The target is the cell shape determination protein CcmA from an unclassified Desulfobacteraceae bacterium, or possibly one domain of it: MSKKKESKNLSIIDSDLKIEGKLESKGRLVIKGTVRGSIIGETIIIAEGGNVCSDAQVASITIGGSFEGDITASNELIILSTGKCSGKASCKDLVVENGGVLNADVTW

The starting design is an 89-residue minibinder: QRLRRRRLSGFEFRELSREGAPPHFAFEGRGGSLRIRMDSDGTLRAQLIYRDENGEEVVAELEHPAYDAESEAARAEFRARLAAFLAAQ

The predicted pose of the binder on its target:
Amino acid sequence: MSKKKESKNLSIIDSDLKIEGKLESKGRLVIKGTVRGSIIGETIIIAEGGNVCSDAQVASITIGGSFEGDITASNELIILSTGKCSGKASCKDLVVENGGVLNADVTW
Amino acid sequence: QRLRRRRLSGFEFRELSREGAPPHFAFEGRGGSLRIRMDSDGTLRAQLIYRDENGEEVVAELEHPAYDAESEAARAEFRARLAAFLAAQ
């Protein structure tokens, strides 16, 4: 049985975009570009090459690029083999893949 | 040098030293994946998952029952145990 938990919409911030501000997404958000500010979302994926400096409130976040700041994840935080994450994080389920780098004050 | 010393698995736990900074968890995976999960029973569980020389998946585990994330002593103990656990692999 598959789960549906948020909007099925997909939003993409492509690699040449640089955004400063407040982002809110009810669906999946893929970040290939640069984001600074705050994020309220459900499923966030930072692709390799993506660069995010923010405070983020999410359900799940997967990091293949760079993240710096504060993460409140109600479920999972995943650092992929190309991912780098620093700052502060809270989550229930932390995964650091082979090659991933986590440098954060983490709470569960 | 500190990144290539391990012969069997390559996880390296590094403490970031900053004056006045809170304790940090610093991980750099080499040869495996690390998962740390808070279970509903209050146990903080760490799993290191890697493949041995025969290509078989190995799961090594560390448990910290009744983990109190607000206790500095508990956080320091878990960090020390995790570092020793990773170094032993």
């Amino acid at each position: 049985m598959s789960k549906k938990k948020e909007s099925k919409n997909l939003s993409i911030i492509d690699s040449d975009l640089k955004i400063e501000g407040k982002l809110e997404s009810k669906g999946r958000l893929v970040i290939k570009g640069t984001v600074r500010g705050s994020i309220i979302g459900e499923t966030i994926i930072i692709a390799e090459g993506g660069n995010v400096c923010s405070d983020a409130q999410v359900a799940s976040i997967t990091i293949g690029g760079s993240f710096e700041g504060d993460i409140t994840a109600s479920n999972e935080l995943i650092i992929l083999s190309t991912g780098k994450c620093s700052g502060k994080a809270s989550c229930k389920d932390l995964v650091v893949e082979n090659g991933g780098v986590l440098n954060a004050d983490v709470t569960w | 040098q500190r990144l290539r010393r391990r012969r069997l698995s390559g996880f390296e736990f590094r403490e970031l030293s900053r004056e006045g900074a809170p304790p940090h968890f610093a991980f750099e995976g080499r040869g495996g994946s690390l998962r740390i999960r808070m279970d509903s029973d209050g146990t903080l569980r760490a799993q290191l998952i890697y493949r041995d020389e025969n290509g078989e998946e190995v799961v090594a585990e560390l448990e910290h029952p009744a983990y109190d994330a607000e206790s500095e002593a508990a956080r320091a103990e878990f960090r020390a145990r995790l570092a020793a656990f990773l170094a032993a692999q």

The site runs mainly from Lys92 to Trp108 of the target, two stretches of strand joined by a loop at Glu97 to Gly100. The binder's first strand pairs through backbone hydrogen bonds with target Leu102 and Ala104, and its second with Lys92, Leu94 and Val96. Its third strand reaches target Trp108 through Leu44.

All structures and changes in binding here are computed, not measured. Each mutant is compared with the baseline, the best design so far.

## Mutant 1

Arg30→Glu/Leu44→Trp produces much weaker predicted binding. Binder Arg30, in a loop, only grazes target Asn98, while Leu44 rests against Trp108. The mutant cannot be placed reliably on the target. A bulky indole might crowd Trp108, but the charge reversal at 30 could also be responsible.

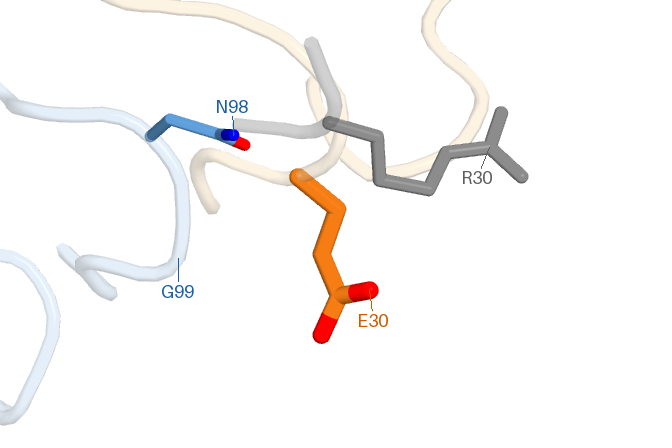
Arg30→Glu near target Asn98 and Gly99, with the old side chain gray, the new one orange and target residues blue. In every panel, a dashed line is a polar contact in that particular model; the text counts only contacts that most of the models share.

## Mutant 2

With Phe25→Leu/Ser33→Thr, the modelled association improves, and this becomes the baseline. In the first strand, Leu25 keeps the backbone bond to target Ala104 and the contact with Trp108, but gives up Val106. In the second, Thr33 lies against Glu97 as serine did. Binder Leu16 also leaves target Asn103. These contacts do not explain the gain, though threonine's preference for strands may help.

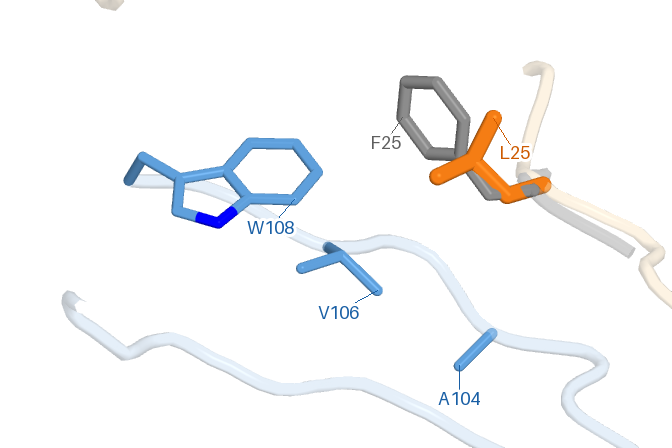
Phe25→Leu beside target Ala104, Val106 and Trp108.

## Mutant 3

For Leu25→Lys/Arg37→Phe, the predicted change in binding is a large decrease. No dependable complex emerges. Lysine brings a charge to a position that faced target Trp108, and phenylalanine removes one from the second strand beside acidic Asp93. Either mismatch could be costly.

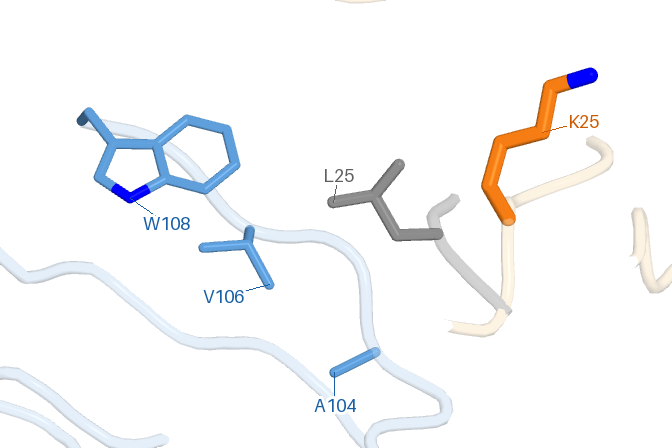
Leu25→Lys with target Ala104, Val106 and Trp108.

## Mutant 4

With Arg30→Asp/Met38→Gly, the binder is expected to grip far worse. Asp30 gains a hydrogen bond from its backbone to target Asn98. Gly38 still pairs with Lys92, but has no side chain to replace methionine's against Trp108. Lost packing and a more flexible strand are plausible causes, although an acid at 30 has now appeared in both this mutant and the first.

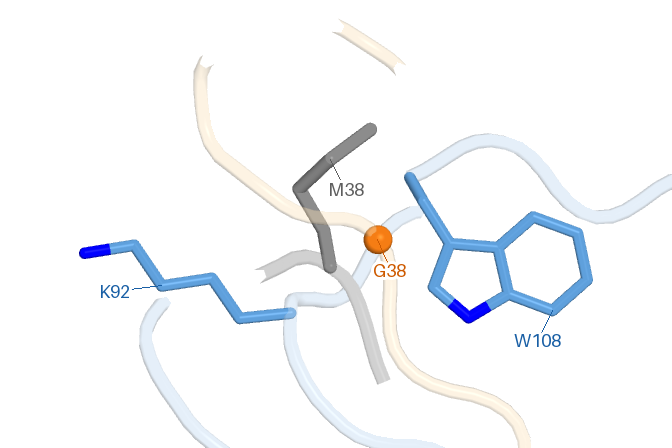
Met38→Gly near target Lys92 and Trp108.

## Mutant 5

Under Glu28→Asp/Arg37→His, the computed interface becomes much weaker. The shorter Asp28 loses target Val101 and only brushes Gly100. His37 still touches Asp93, but binder Arg35 loses its salt bridge to that residue. Around target Trp108, the Ile36 hydrogen bond and Met38 packing disappear. New contacts, from binder Thr33 to Asn98 and Tyr67 to Trp108, apparently cannot offset this loosening of the second strand.

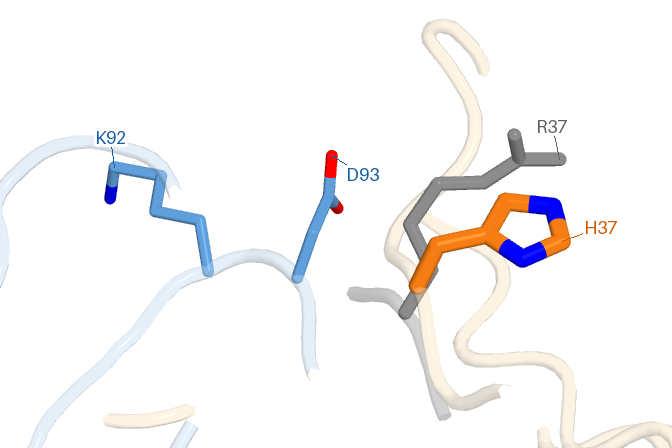
Arg37→His next to target Lys92 and Asp93.

## Mutant 6

After Leu25→Thr/Arg37→Met, the modelled interface is far less stable. Its geometry is too uncertain to read. Threonine offers less nonpolar surface to target Trp108 than leucine, and methionine has no charge to complement Asp93. As in mutant 3, the two effects cannot be separated.

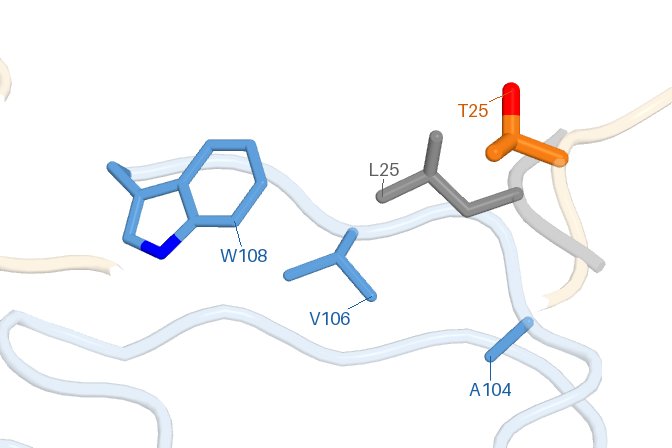
Leu25→Thr alongside target Ala104, Val106 and Trp108.

## Mutant 7

Thr33→Asn/Leu44→Asn yields a steep fall in predicted binding. The mutant finds no convincing position on the target. Asparagine suits strands less well than the threonine that lay against target Glu97, and at 44 it puts a polar amide where leucine met Trp108. Both could undermine the fit.

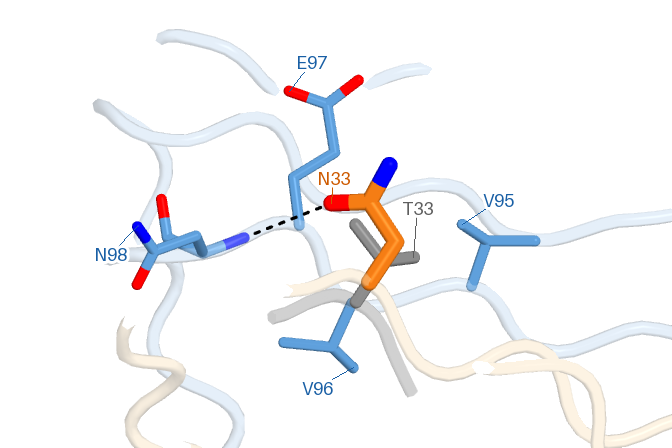
Thr33→Asn near target Val95, Val96, Glu97 and Asn98.

## Mutant 8

With Arg35→Phe/Ile36→Val, the computed association deteriorates. In the second strand, Phe35 still covers target Val95 but cannot form the salt bridge to Asp93. Val36 keeps its contacts with Leu94 and its packing on Trp108, yet loses the backbone's hydrogen bond to that tryptophan. Binder Met38 also leaves Trp108, while Tyr67 reaches it and Arg75 reaches Thr107. The lost polar bonds may matter more than the added packing.

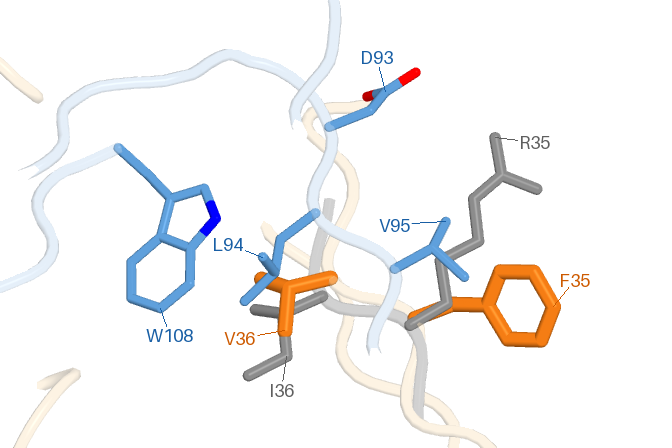
Arg35→Phe/Ile36→Val with target Asp93, Leu94, Val95 and Trp108.

## Mutant 9

For Phe27→Ile/Arg30→Ile, the prediction is an increase in binding, and both mutations enter the baseline. Ile27 keeps the backbone pairing with target Leu102 and now packs against its side chain as well as Val96. A branched, strand-favoring residue may fit this aliphatic patch better than a ring. Ile30 makes no lasting target contact, so any contribution is probably indirect. Nearby, binder Gly29 and Gly31 lose their hydrogen bonds to the target loop, while Thr33 gains one to the Asn98 backbone.

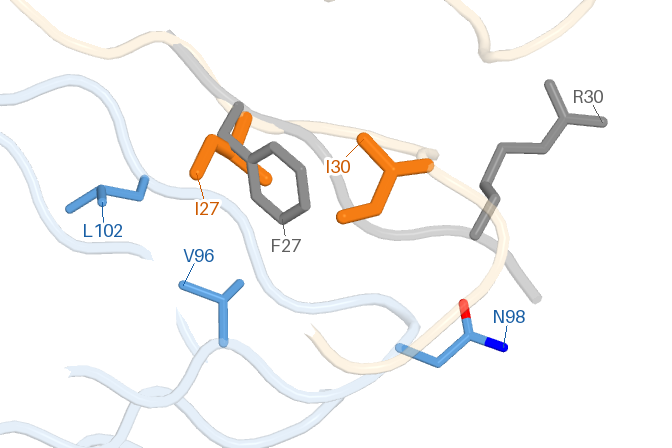
Phe27→Ile/Arg30→Ile near target Val96, Asn98 and Leu102.

## Mutant 10

With His24→Arg/Ala26→Asn, the binder grips better in the model, giving a new baseline. Just before the first strand, His24 lay against target Asn103 and Ala104 and hydrogen-bonded to Asn103. Arg24 keeps that packing, bonds to the Asn103 backbone and extends to Gly87. Asn26, like the alanine, hardly meets Leu102 or Asn103, and binder Tyr67 settles against Trp108. Arginine's reach is an appealing explanation, but neither mutation is tested alone.

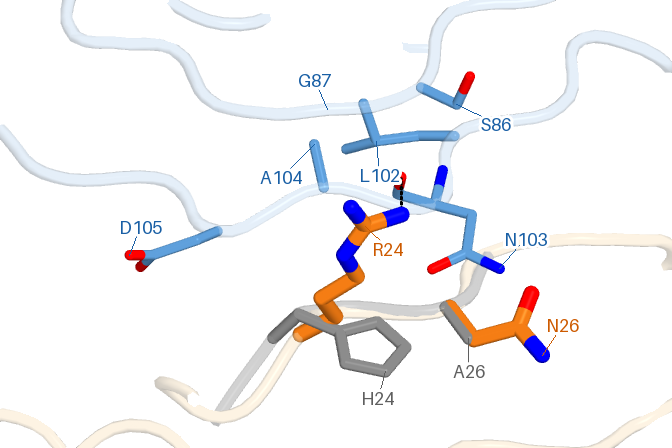
His24→Arg/Ala26→Asn with target Gly87, Leu102, Asn103 and Ala104.

## Mutant 11

Under Pro23→Leu/Gly29→Ala, the predicted interface becomes much weaker. Yet both loop positions gain contacts. Leu23 pairs with the target Val106 backbone and touches Trp108, where proline only skimmed Asp105, and Ala29 bonds to the backbones of Gly99 and Gly100. Binder Arg24 trades its Asn103 packing for a salt bridge with Asp105. Leu25 takes over target Leu102 from Ile27, and Tyr67 leaves Trp108. The first strand seems to be reseated less favorably, so new hydrogen bonds alone are a poor guide.

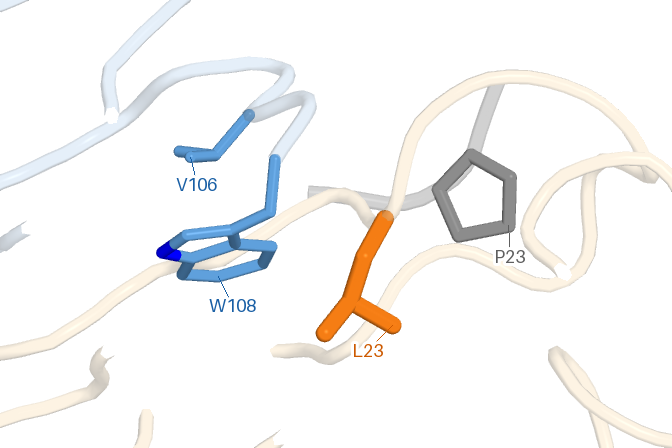
Pro23→Leu near target Val106 and Trp108, with the old binder laid onto the new pose.

## Mutant 12

After Pro22→Ser/Gly29→Ala, the modelled interface is less stable. Ser22 all but loses proline's contact with target Asp105. Ala29 again bonds to Gly99 and Gly100 and also presses on Val96 and Asn98, while binder Gly31 and Gly32 gain bonds to Asn98. Arg24 again shifts from Asn103 to Asp105, and Ile27 loses its packing on both Val96 and Leu102. The added methyl group may be displacing Ile27 from its hydrophobic patch.

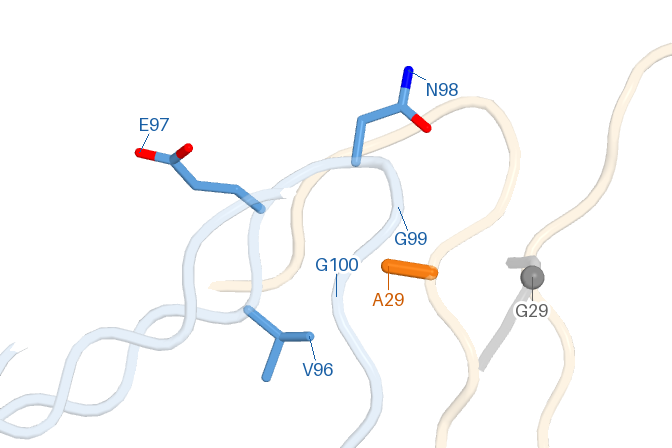
Gly29→Ala against target Val96 to Gly100, with the old binder laid onto the new pose.

## Mutant 13

Pro22→Ser/Met38→Leu leaves predicted binding essentially unaltered, and the baseline stays. Ser22 drifts off target Asp105 and binder Tyr67 off Trp108, apparently at little cost. Leu38 preserves both the Lys92 pairing and the Trp108 packing, the latter of which glycine lacked. Since Ser22 is tolerated here, suspicion for mutant 12 falls more heavily on Ala29.

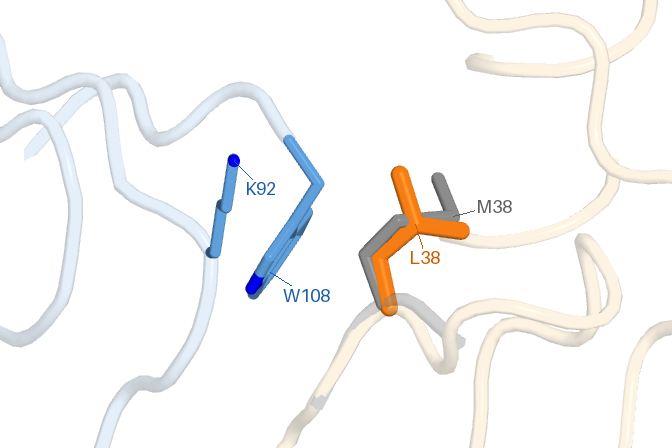
Met38→Leu beside target Lys92 and Trp108.

## Mutant 14

With Pro22→Thr/Gly32→Trp, the computed association deteriorates sharply. No trustworthy arrangement of the chains is found. Binder Gly32 sits just before the second strand, its backbone bonded to target Asn98, and this loop may lack the room or flexibility for tryptophan. Position 22, by Asp105, has already accepted serine, making threonine the less likely culprit.

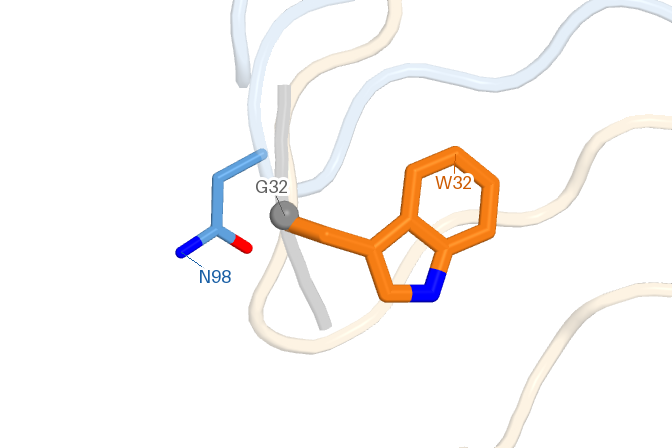
Gly32→Trp near target Asn98.

## Mutant 15

For Arg24→Asn/Leu25→Asn, the expected change in binding is a large decrease. Asn24 hydrogen-bonds to target Asn103 and touches Ala104, but no longer reaches Gly87. Asn25 keeps the Ala104 pairing and the Val106 contact that leucine makes in this baseline, and adds a bond to the Val106 backbone. Binder Ile36 gains packing on Leu94. With so much retained, the contacts hardly explain the drop, though burying an amide in place of leucine may be costly.

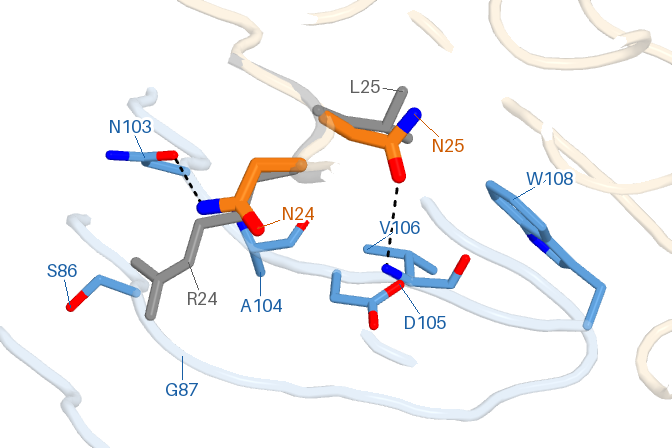
Arg24→Asn/Leu25→Asn with target Gly87, Asn103, Ala104 and Val106.

## Mutant 16

With Arg35→Met/Leu44→Glu, the binder is predicted to grip far worse. The model cannot settle on a complex. Methionine cannot keep arginine's salt bridge to target Asp93, and glutamate places a charge where leucine packed against Trp108. Either could account for the loss.

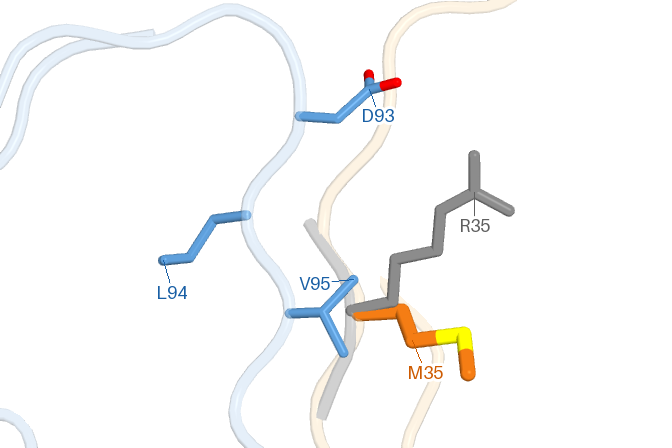
Arg35→Met near target Asp93, Leu94 and Val95.

## Mutant 17

Under Leu25→Lys/Arg37→Lys, the computed interface becomes much weaker. Again the placement is unreliable. This time position 37 keeps its positive charge beside target Asp93, which points toward the lysine at 25, next to nonpolar Val106. A specific need for arginine at 37 remains possible.

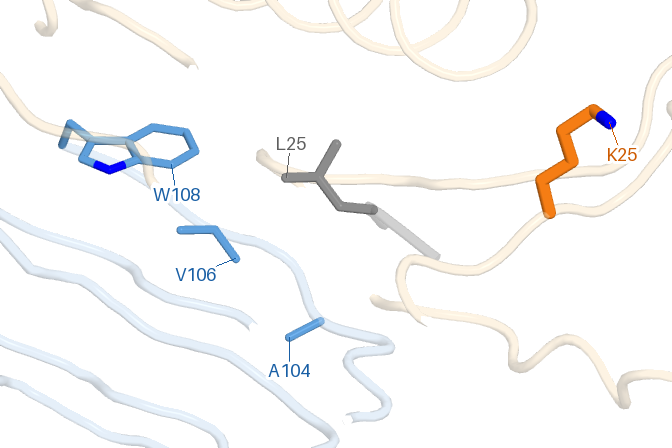
Leu25→Lys with target Ala104, Val106 and Trp108, the mutant laid onto the earlier design's pose.

## Mutant 18

After Glu28→Gln/Ile36→Leu, the predicted interface is less stable. Gln28 still touches target Val101. Leu36 keeps isoleucine's bonds to Leu94 and Trp108 and its Trp108 packing, and adds packing on Leu94. The contacts offer no explanation, leaving the lost charge or a subtle change of shape as guesses.

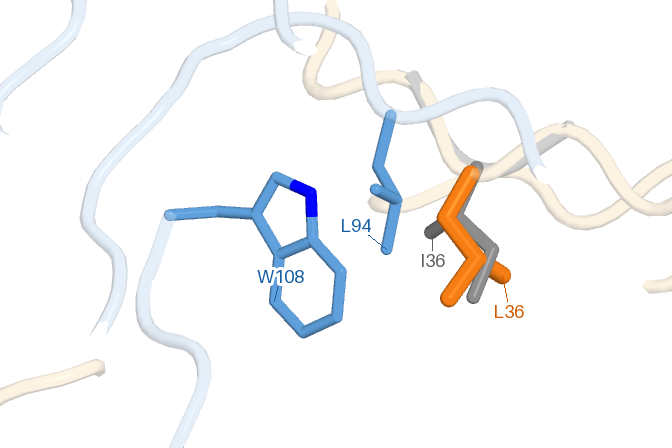
Ile36→Leu beside target Leu94 and Trp108.

## Mutant 19

Leu25→Tyr/Leu44→Ile gives about the same predicted binding, and is not carried forward. Tyr25 keeps the target Ala104 pairing and spans Val106 and Trp108, like the original phenylalanine. Ile44 still meets Trp108. Binder Tyr67 gains a bond to the Trp108 backbone, and Ile36 packs on Leu94. Both positions seem to accept these largely nonpolar replacements.

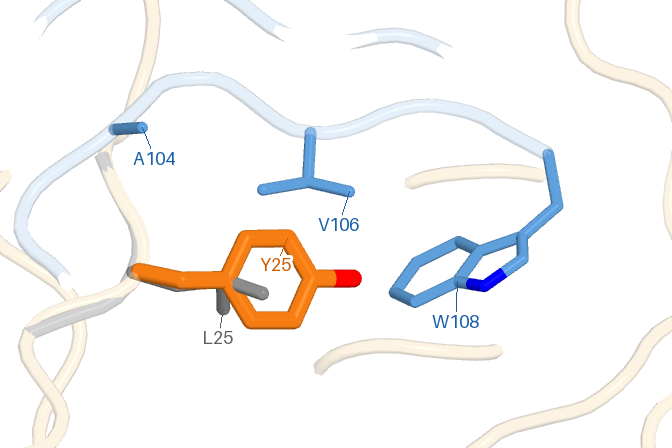
Leu25→Tyr with target Ala104, Val106 and Trp108.

## The best design

The best design is mutant 10, which carries His24→Arg/Phe25→Leu/Ala26→Asn/Phe27→Ile/Arg30→Ile/Ser33→Thr. It is predicted to bind far better than the start, with a confidently modelled interface. Its sequence is: QRLRRRRLSGFEFRELSREGAPPRLNIEGIGGTLRIRMDSDGTLRAQLIYRDENGEEVVAELEHPAYDAESEAARAEFRARLAAFLAAQ

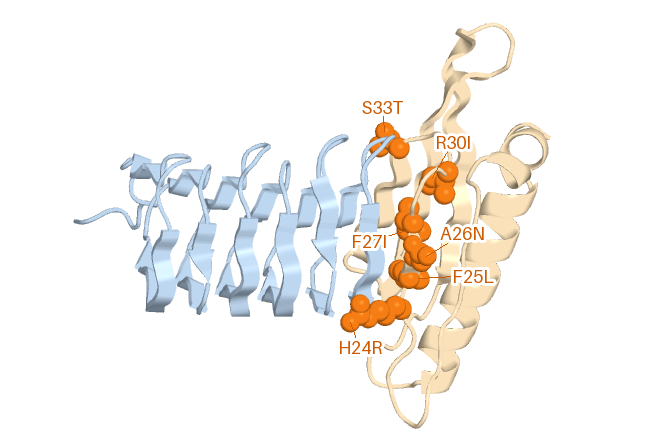
The whole final complex, with the target pale blue, the binder pale orange and the side chains that differ from the start as orange spheres.

## What this target wants

The predictions favor a binder whose strands pair with the target backbone: binder 25 and 27 with Ala104 and Leu102, and binder 34, 36 and 38 with Val96, Leu94 and Lys92. Because every mutant carries two mutations, the side-chain preferences are inferences.

Nonpolar residues are favored over the target's hydrophobic surface. That means leucine or an aromatic at 25 against Val106, and isoleucine at 27 against Val96 and Leu102. Target Trp108 is best surrounded by Ile36, methionine or leucine at 38, and leucine or isoleucine at 44, with binder Tyr67 and Phe78 alongside.

Among polar contacts, the predictions favor Arg35 and Arg37 beside target Asp93, Arg24 reaching Asn103 and Gly87, Glu28 against Val101, and Thr33 beside Glu97 and Asn98. They disfavor small polar or charged residues at 25 and 44, tryptophan at 44, glycine at 38, acids at 30, and side chains in place of Gly29 or Gly32. Extra hydrogen bonds appear to be a poor trade when they cost hydrophobic packing.